The target is a universal stress protein from Pelotomaculum sp. PtaB.Bin104, or possibly one domain of it.

Target sequence: MYDKILVAFDNGNQSQKALDNAIKLARSLKSKISIVTSFNISDYTLSFGEVAVRKEIEDQTRSHIEEILKSAAEKVAQEGIEVNTEILYGTPGEAIAQYAKDKNVNLIVIGSNNRNAIGRMFLGSVSNYVVHHAQRPVLVIRE

The site combines a helical stretch from Ala52 to Ile68 with Asp43 and Tyr44, the loop from Thr45 to Ser47, and another loop from Asp10 to Gly12. The binder is a nanobody, numbered sequentially rather than by an antibody scheme.

Starting design: QVQLVESGGGLVQPGRSLRLSCAASGYTVSKYIMAWYRQAPGKQRELVASILTSGITVYADSVKGRFTISRDNGKNTVYLQMNSLKPEDTAVYYCNVPGDSYWGQGTQVTVSS

Predicted starting complex, target first:
Amino acid sequence: MYDKILVAFDNGNQSQKALDNAIKLARSLKSKISIVTSFNISDYTLSFGEVAVRKEIEDQTRSHIEEILKSAAEKVAQEGIEVNTEILYGTPGEAIAQYAKDKNVNLIVIGSNNRNAIGRMFLGSVSNYVVHHAQRPVLVIRE
Amino acid sequence: QVQLVESGGGLVQPGRSLRLSCAASGYTVSKYIMAWYRQAPGKQRELVASILTSGITVYADSVKGRFTISRDNGKNTVYLQMNSLKPEDTAVYYCNVPGDSYWGQGTQVTVSS
Repeated sequence: MYDKILVAFDNGNQSQKALDNAIKLARSLKSKISIVTSFNISDYTLSFGEVAVRKEIEDQTRSHIEEILKSAAEKVAQEGIEVNTEILYGTPGEAIAQYAKDKNVNLIVIGSNNRNAIGRMFLGSVSNYVVHHAQRPVLVIRE
Repeated sequence: QVQLVESGGGLVQPGRSLRLSCAASGYTVSKYIMAWYRQAPGKQRELVASILTSGITVYADSVKGRFTISRDNGKNTVYLQMNSLKPEDTAVYYCNVPGDSYWGQGTQVTVSS
């Protein structure tokens, strides 16, 4: 039923748990895994800068994201699971939801990402958007 | 794997200075963009300063001229020198490699009379 599982991954603790859970599911279900990271350059640039400086930030940040994805994919591949990776550009939640639709993903696995000021677990802005707007089943990993 | 440990925060009066340190393990600080972020209560985390692999430094307008990011490759450590501190600089400060959502505990800076 869940032939294609999508994991939103950013190397944070919750996304590591999301990946671990997706691996367990994929082993049981004989699924493939896609691992995606969203990248929005405006998150890493300050108000004004030369084009060359912004490009250097973009290139170096993308290179680190590629390393993160490669390491995550190796972990999946060690379990005998077919895996691909993709960097998504633009607004993270929208990009993830659109990718899941375009690739006919059967299940999105994502971490919860936030606690409020009193320590209760709430969805972060990306996971909240995906839960509300993705037209695919979503599994949110809280632990 | 990767660990980033922030230190050097404290309670200081306006106009004073603090130097924050970020000790990295799991990768070499000169091979990546290193950045300082801060998060005030009830606010989103914001980028304060970056040092690129080329050595170019970039600063938020609110700290430009007062803060200096640097790194010591021998100690695998990144620094944030914060001069002329203001109450609005009060926040938890984090170092991070842009693109990576691993975050340490941060170090609290409180600027208050």

All structures and binding outcomes here are predictions, with no experiment behind them. Each variant is built on and compared with the incumbent, the best design so far.

The first variant is Tyr32Pro, in CDR1, where the tyrosine packs against the target's His64 and Glu67 and hydrogen-bonds to Glu67. Predicted affinity falls sharply, and no reliable binding pose emerges. Proline cannot donate that hydrogen bond and restricts the backbone, either of which could be responsible.

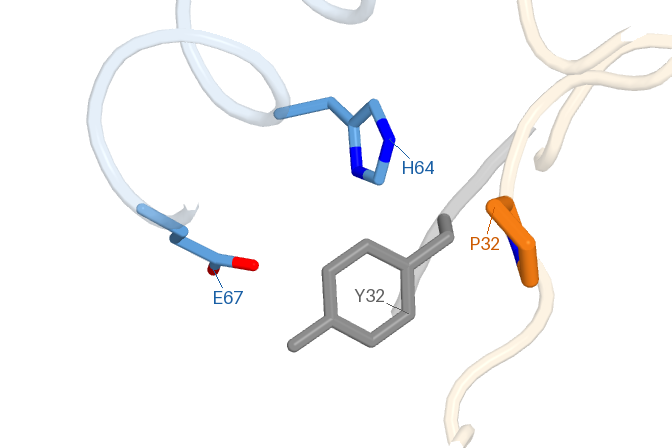
Tyr32Pro near target His64 and Glu67, with the old side chain gray, the new one orange and target residues blue. Dashes in these pictures mark polar contacts in a single prediction; only those that persist from model to model count as bonds in the text.

Tyr32His + Asp100Trp changes the same tyrosine along with a CDR3 aspartate that hydrogen-bonds to the target's Asn11 and His64 and packs against both and Ile68. The pair is predicted to diminish binding greatly. The model cannot place the nanobody with confidence, and with both polar anchors altered, neither mutation can be singled out.

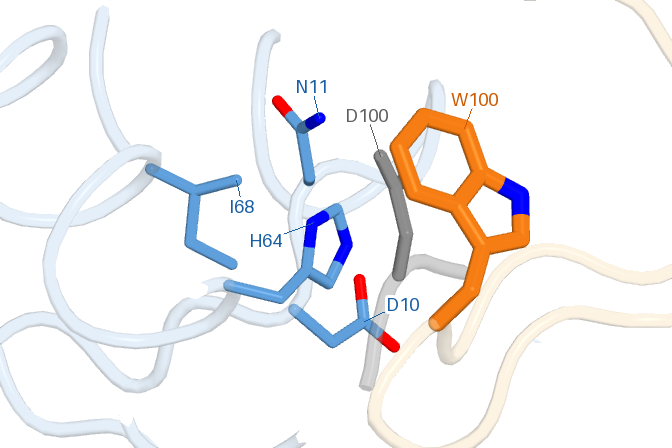
Asp100Trp with target Asp10, Asn11, His64 and Ile68.

In Ile56Trp + Gly99Met, the CDR2 isoleucine rests on the target's Val53, while the CDR3 glycine only grazes Asp10, Tyr44, Thr61, His64, Ile65 and Ile68. Predicted affinity drops steeply, with no dependable pose. Both replacements add bulk, which may be hard to accommodate where the glycine has so many neighbors.

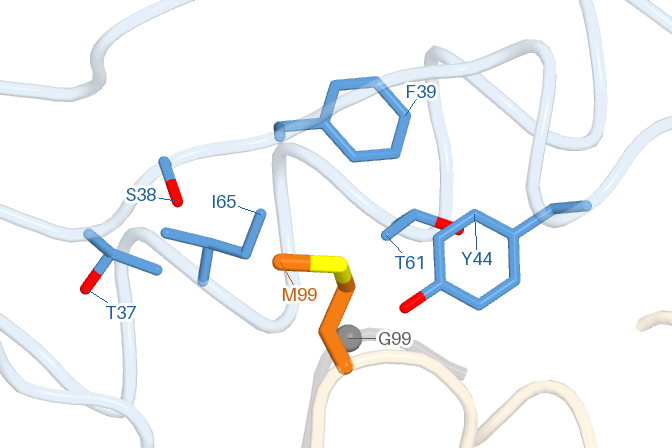
Gly99Met with target Phe39, Tyr44, Thr61 and Ile65.

Leu52Arg replaces a CDR2 leucine lying against the target's Glu56 and Ile57. It is predicted to diminish binding severely and leaves the pose uncertain. A nearby glutamate might seem to invite arginine, but covering the hydrophobic Ile57 probably matters more here.

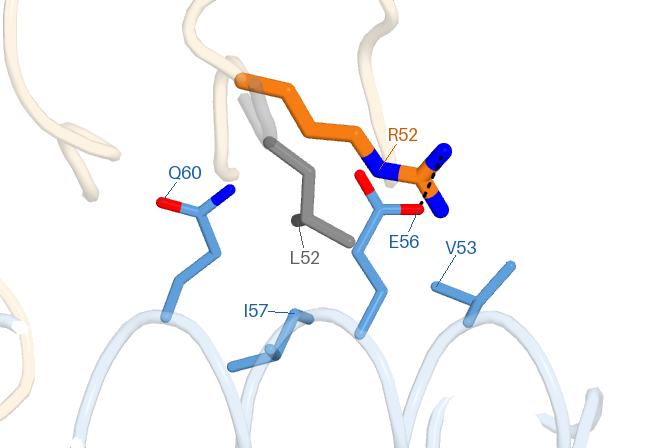
Leu52Arg with target Val53, Glu56, Ile57 and Gln60.

Ile33Phe + Gly99Leu enlarges a CDR1 residue that packs on the target's Ile57 and Gln60, together with the lightly touching glycine. Predicted affinity falls a long way, and no convincing complex forms. Crowding at either position is plausible.

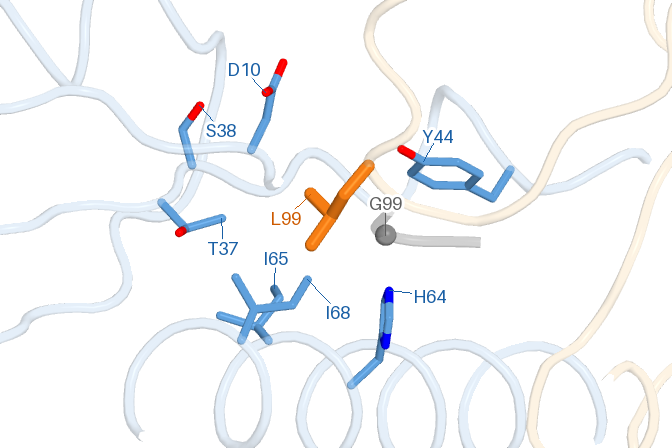
Gly99Leu with target Asp10, Tyr44, His64, Ile65 and Ile68.

Asp100Pro changes only the aspartate that bonds to the target's Asn11 and His64. The result is a large fall in predicted affinity, without a trustworthy pose. Proline removes the carboxylate and constrains CDR3, so lost hydrogen bonds and altered loop shape are both candidate causes.

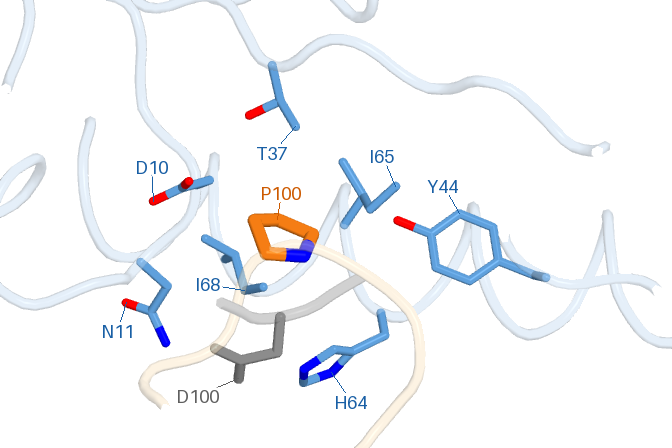
Asp100Pro laid onto the earlier design's pose, with target Asp10, Asn11, His64 and Ile68.

Gly99Ile isolates the glycine that skims the target's Tyr44 and the neighboring helix. This mutation alone is predicted to diminish binding drastically, and the pose is unresolved. The glycine's sparse contacts may reflect a tight fit, or a backbone turn that other residues adopt poorly.

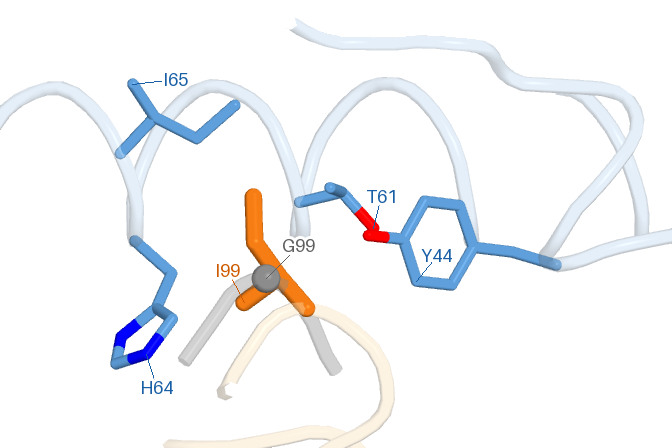
Gly99Ile with target Tyr44, Thr61, His64 and Ile65.

Ile56Arg + Tyr59Leu alters the CDR2 isoleucine on the target's Val53 and a tyrosine that brushes Leu46. Predicted affinity rises, and this variant becomes the incumbent. Arg56 still packs on Val53, and Leu59 remains marginal, so the contacts do not explain the gain. Arginine may suit the nearby acidic Glu50 and Glu56 of the target, but neither mutation is tested alone.

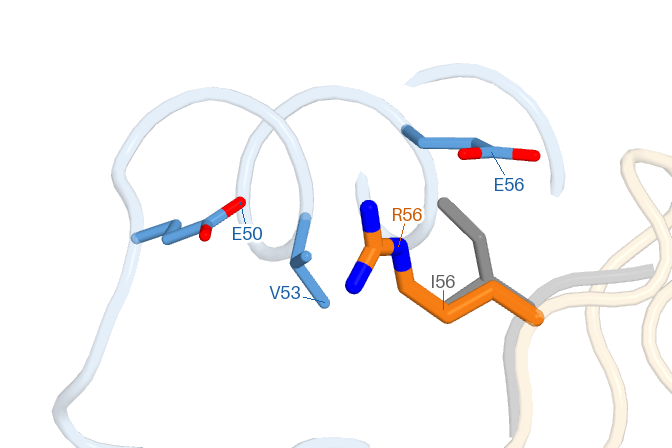
Ile56Arg with target Glu50, Val53 and Glu56.

Gly99Asn + Asp100Met changes the CDR3 glycine and the aspartate bonded to the target's Asn11 and His64. It is predicted to diminish binding substantially. Asn99 packs on Phe39 and Ile65 and bonds through its backbone to Tyr44, but Met100 keeps none of the aspartate's hydrogen bonds. The binder's Val97 also leaves His64, and Ser101 loses its backbone pairing with Asp10. New contacts elsewhere apparently cannot compensate.

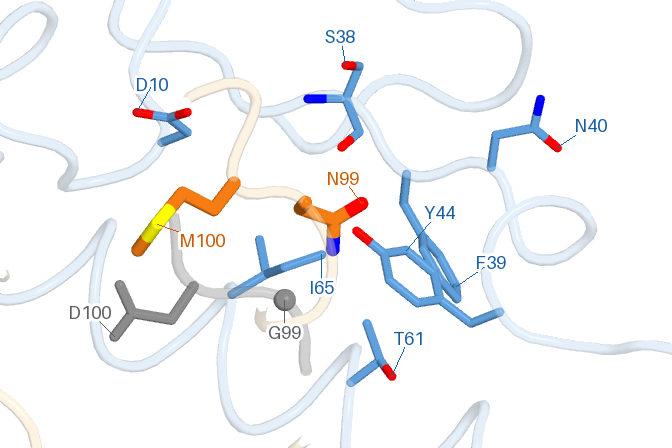
Gly99Asn + Asp100Met with target Asp10, Phe39, Tyr44 and Ile65.

Gly99Asn by itself replaces the barely engaged glycine and leaves the aspartate in place. Predicted affinity again falls sharply. Asn99 hydrogen-bonds to the target's Tyr44 and packs on Tyr44, Thr61 and Ile65, so the contacts alone would suggest a gain. Since polar and hydrophobic replacements both fare poorly, glycine's size or flexibility is the likelier requirement.

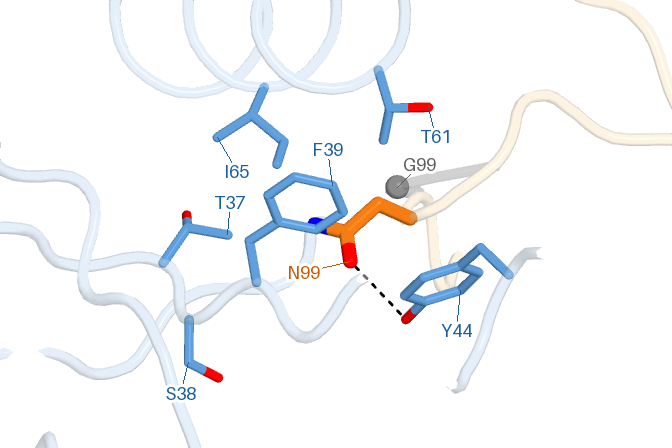
Gly99Asn with target Tyr44, Thr61 and Ile65.

Lys31Arg + Gly99Asn + Asp100Met combines the same CDR3 pair with a change to a CDR1 lysine that has no stable target contact. Predicted affinity ends up far below the incumbent's. The pose shifts, with Arg31 forming a salt bridge to the target's Glu67 and Asn99 bonding to the backbone of Ser38. The aspartate's bonds and Ser101's backbone pairing are lost, which probably outweighs these additions.

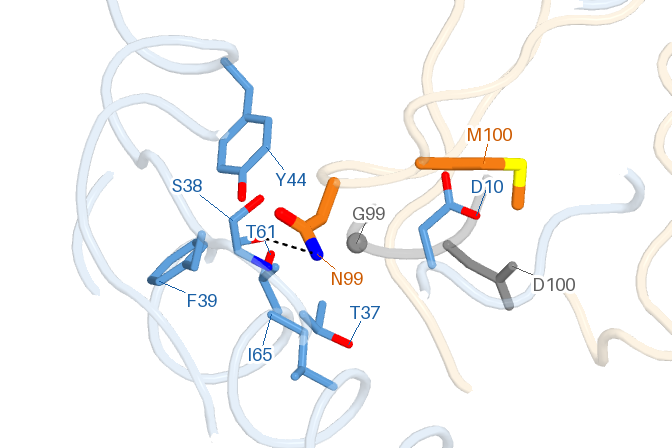
Gly99Asn + Asp100Met with target Asp10, Ser38, Tyr44 and Ile65.

Val58Gln replaces a CDR2 valine that packs on the target's Leu46. It is predicted to boost binding and joins Arg56 and Leu59 in the incumbent. Gln58 keeps the Leu46 contact, reaches Ile57, and hydrogen-bonds to the backbone of Tyr44 and Leu46, while the binder's Leu47 packs on Tyr44. Loops often leave backbone groups available, and glutamine appears to have the length and polarity to satisfy them.

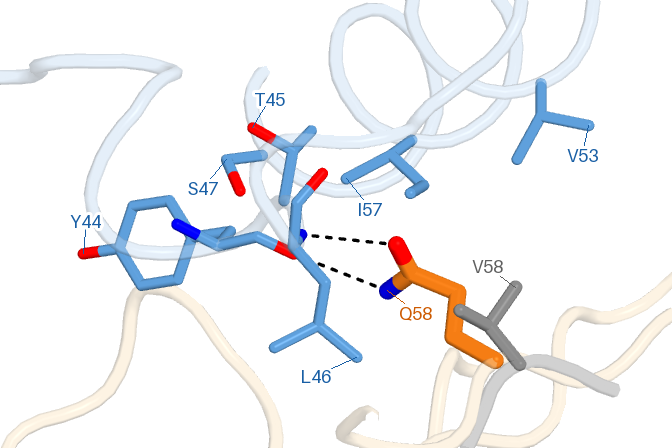
Val58Gln with target Tyr44, Leu46 and Ile57.

Gln58Pro + Pro98Ile + Asp100Met changes that glutamine, a CDR3 proline resting on the target's Tyr44, and the aspartate bonded to Asn11 and His64. Predicted affinity falls steeply. Pro58 retains only the Leu46 contact, and Met100 packs where the aspartate did without its hydrogen bonds. Ile98 adds contacts with Thr61 and His64, and Arg56 pairs with Glu50, but the lost bonds seem to count for more.

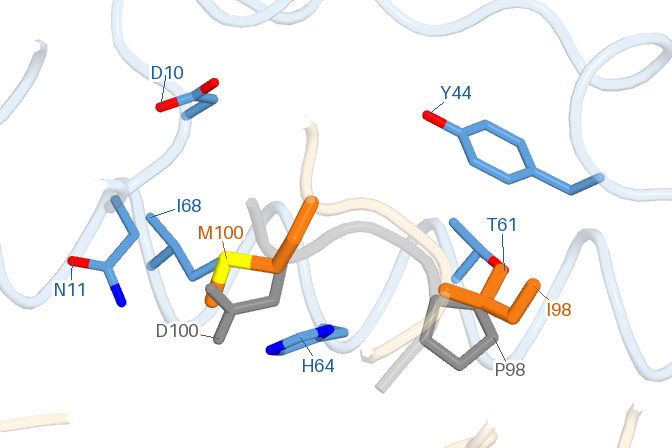
Pro98Ile + Asp100Met with target Asn11, Tyr44, Thr61, His64 and Ile68.

Lys31Arg + Pro98Ile + Asp100Met alters the unengaged lysine, the proline on the target's Tyr44 and the same aspartate. This combination is predicted to diminish binding heavily. Arg31 finds no lasting partner, Ile98 packs on Tyr44 and Thr61, and Met100 scarcely meets the target. Ser101 loses its backbone bond to Asp10, suggesting that CDR3 is seated less well.

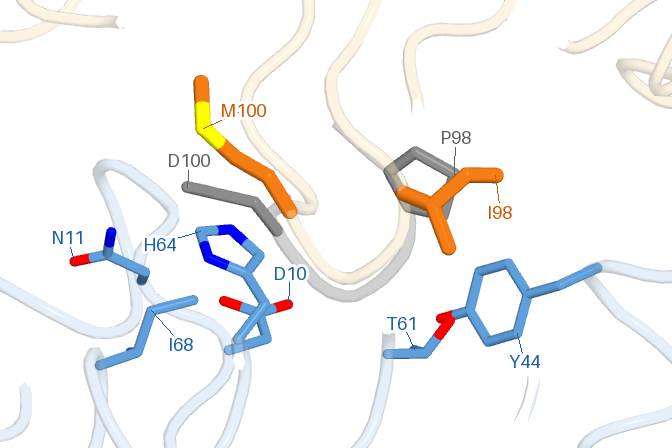
Pro98Ile + Asp100Met with target Asp10, Tyr44, Thr61 and His64.

Gln58Met exchanges the glutamine bonded to the backbone of the target's Tyr44 and Leu46 for a nonpolar residue of similar length. Predicted affinity falls, though less than in the other losses. Met58 packs on Leu46, Val53 and Ile57 but makes no hydrogen bonds, and the binder's Ala60 loses contact with Leu46. The comparison suggests that glutamine's amide contributes something packing cannot supply.

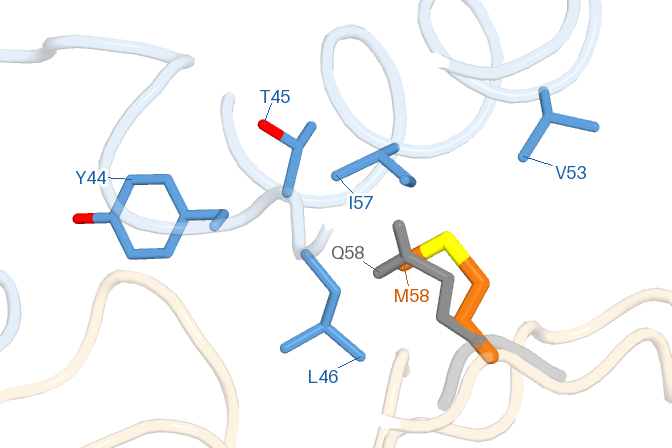
Gln58Met with target Tyr44, Leu46, Val53 and Ile57.

Leu52Lys + Gln58Leu + Pro98Ile changes the leucine on the target's Glu56 and Ile57, the backbone-bonding glutamine, and the proline on Tyr44. There is a large drop in predicted affinity. The pose moves, leaving Lys52 on Glu56, Leu58 on Val53 and Ile98 on Tyr44. The binder's Thr53 loses its backbone bond to Gln60, and Ser54 its bonds to Glu56, so the mutations seem to dislodge CDR2.

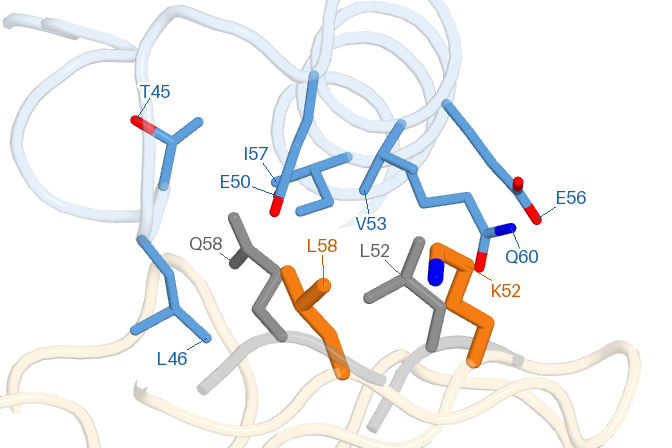
Leu52Lys + Gln58Leu with target Leu46, Val53, Glu56, Ile57 and Gln60.

Tyr27Leu + Ile33Met + Tyr102Ser replaces the isoleucine on the target's Ile57 and Gln60 and two peripheral tyrosines, which graze His64 and the Asn11–Gly12 loop respectively. Together they are predicted to boost binding, and all three enter the incumbent. Met33 keeps the same partners, Leu27 has no persistent contact, Ser102 stays peripheral, and Tyr32 stops packing on His64. Flexible methionine may fit better, but the contacts offer no clear explanation and the credit cannot be divided.

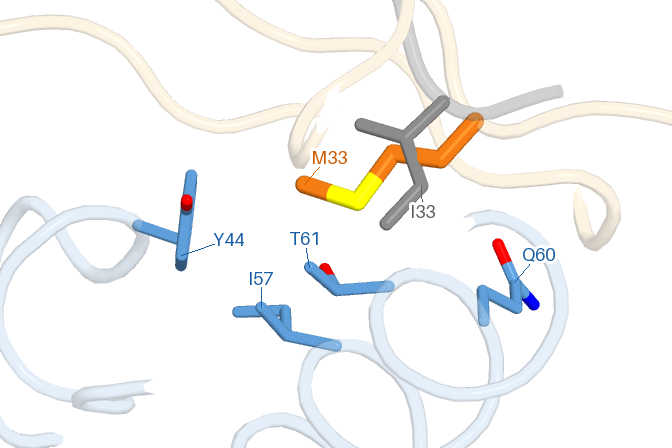
Ile33Met with target Tyr44, Ile57, Gln60 and Thr61.

Leu52Asn + Arg56Tyr + Asp100Leu alters the leucine now packed on the target's Glu56, Ile57 and Gln60, the arginine that lies on Val53 and now forms a salt bridge with Glu56, and the aspartate bonded to Asn11 and His64. Predicted affinity plunges, and no credible pose remains. Hydrophobic packing, a charge pair and hydrogen bonds are all put at risk, and any could contribute.

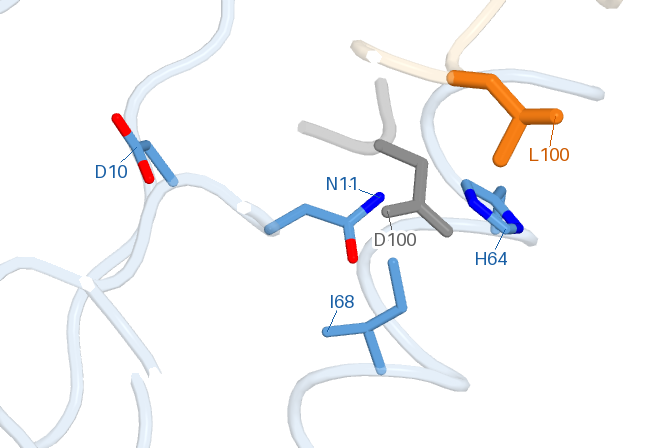
Asp100Leu with target Asp10, Asn11, His64 and Ile68.

The best design overall carries Tyr27Leu + Ile33Met + Ile56Arg + Val58Gln + Tyr59Leu + Tyr102Ser. It is predicted to bind far better than the starting design, with a confidently modelled interface.

Final design: QVQLVESGGGLVQPGRSLRLSCAASGLTVSKYMMAWYRQAPGKQRELVASILTSGRTQLADSVKGRFTISRDNGKNTVYLQMNSLKPEDTAVYYCNVPGDSSWGQGTQVTVSS

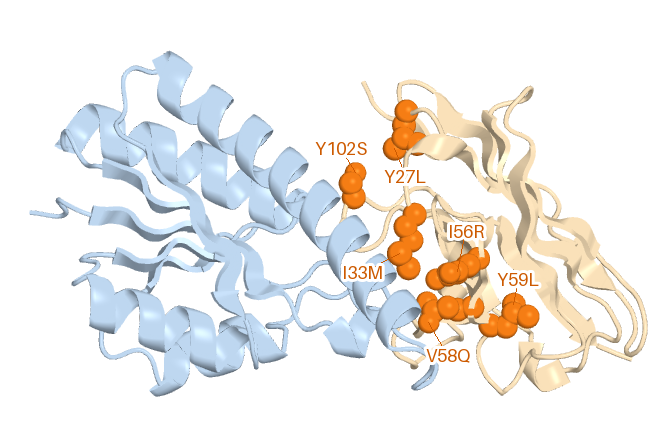
The whole final complex, with the target pale blue, the binder pale orange and side chains that differ from the start as orange spheres.

Against this target, the predictions favor hydrophobic cover for Ile57, supplied by the binder's Leu52 and Met33, and for Tyr44 and Leu46, supplied by Leu47 with help from Pro98. They favor well-placed polar groups around that patch. The clearest case is glutamine at binder position 58, which reaches the target's loop backbone. Thr53 and Ser54 bond to Gln60 and Glu56, Tyr32 bonds to Glu67, and Arg56 pairs with Glu56, although its separate contribution is unknown.

In CDR3, the predictions favor Val97 against the target's His64, glycine at 99, aspartate at 100 to engage Asn11 and His64, and Ser101 paired with Asp10. They argue against adding a side chain at 99, placing proline at 32 or 100, putting a positive charge at 52, or trading the hydrogen bonds at 58 and 100 for hydrophobic bulk, even when new contacts appear in return.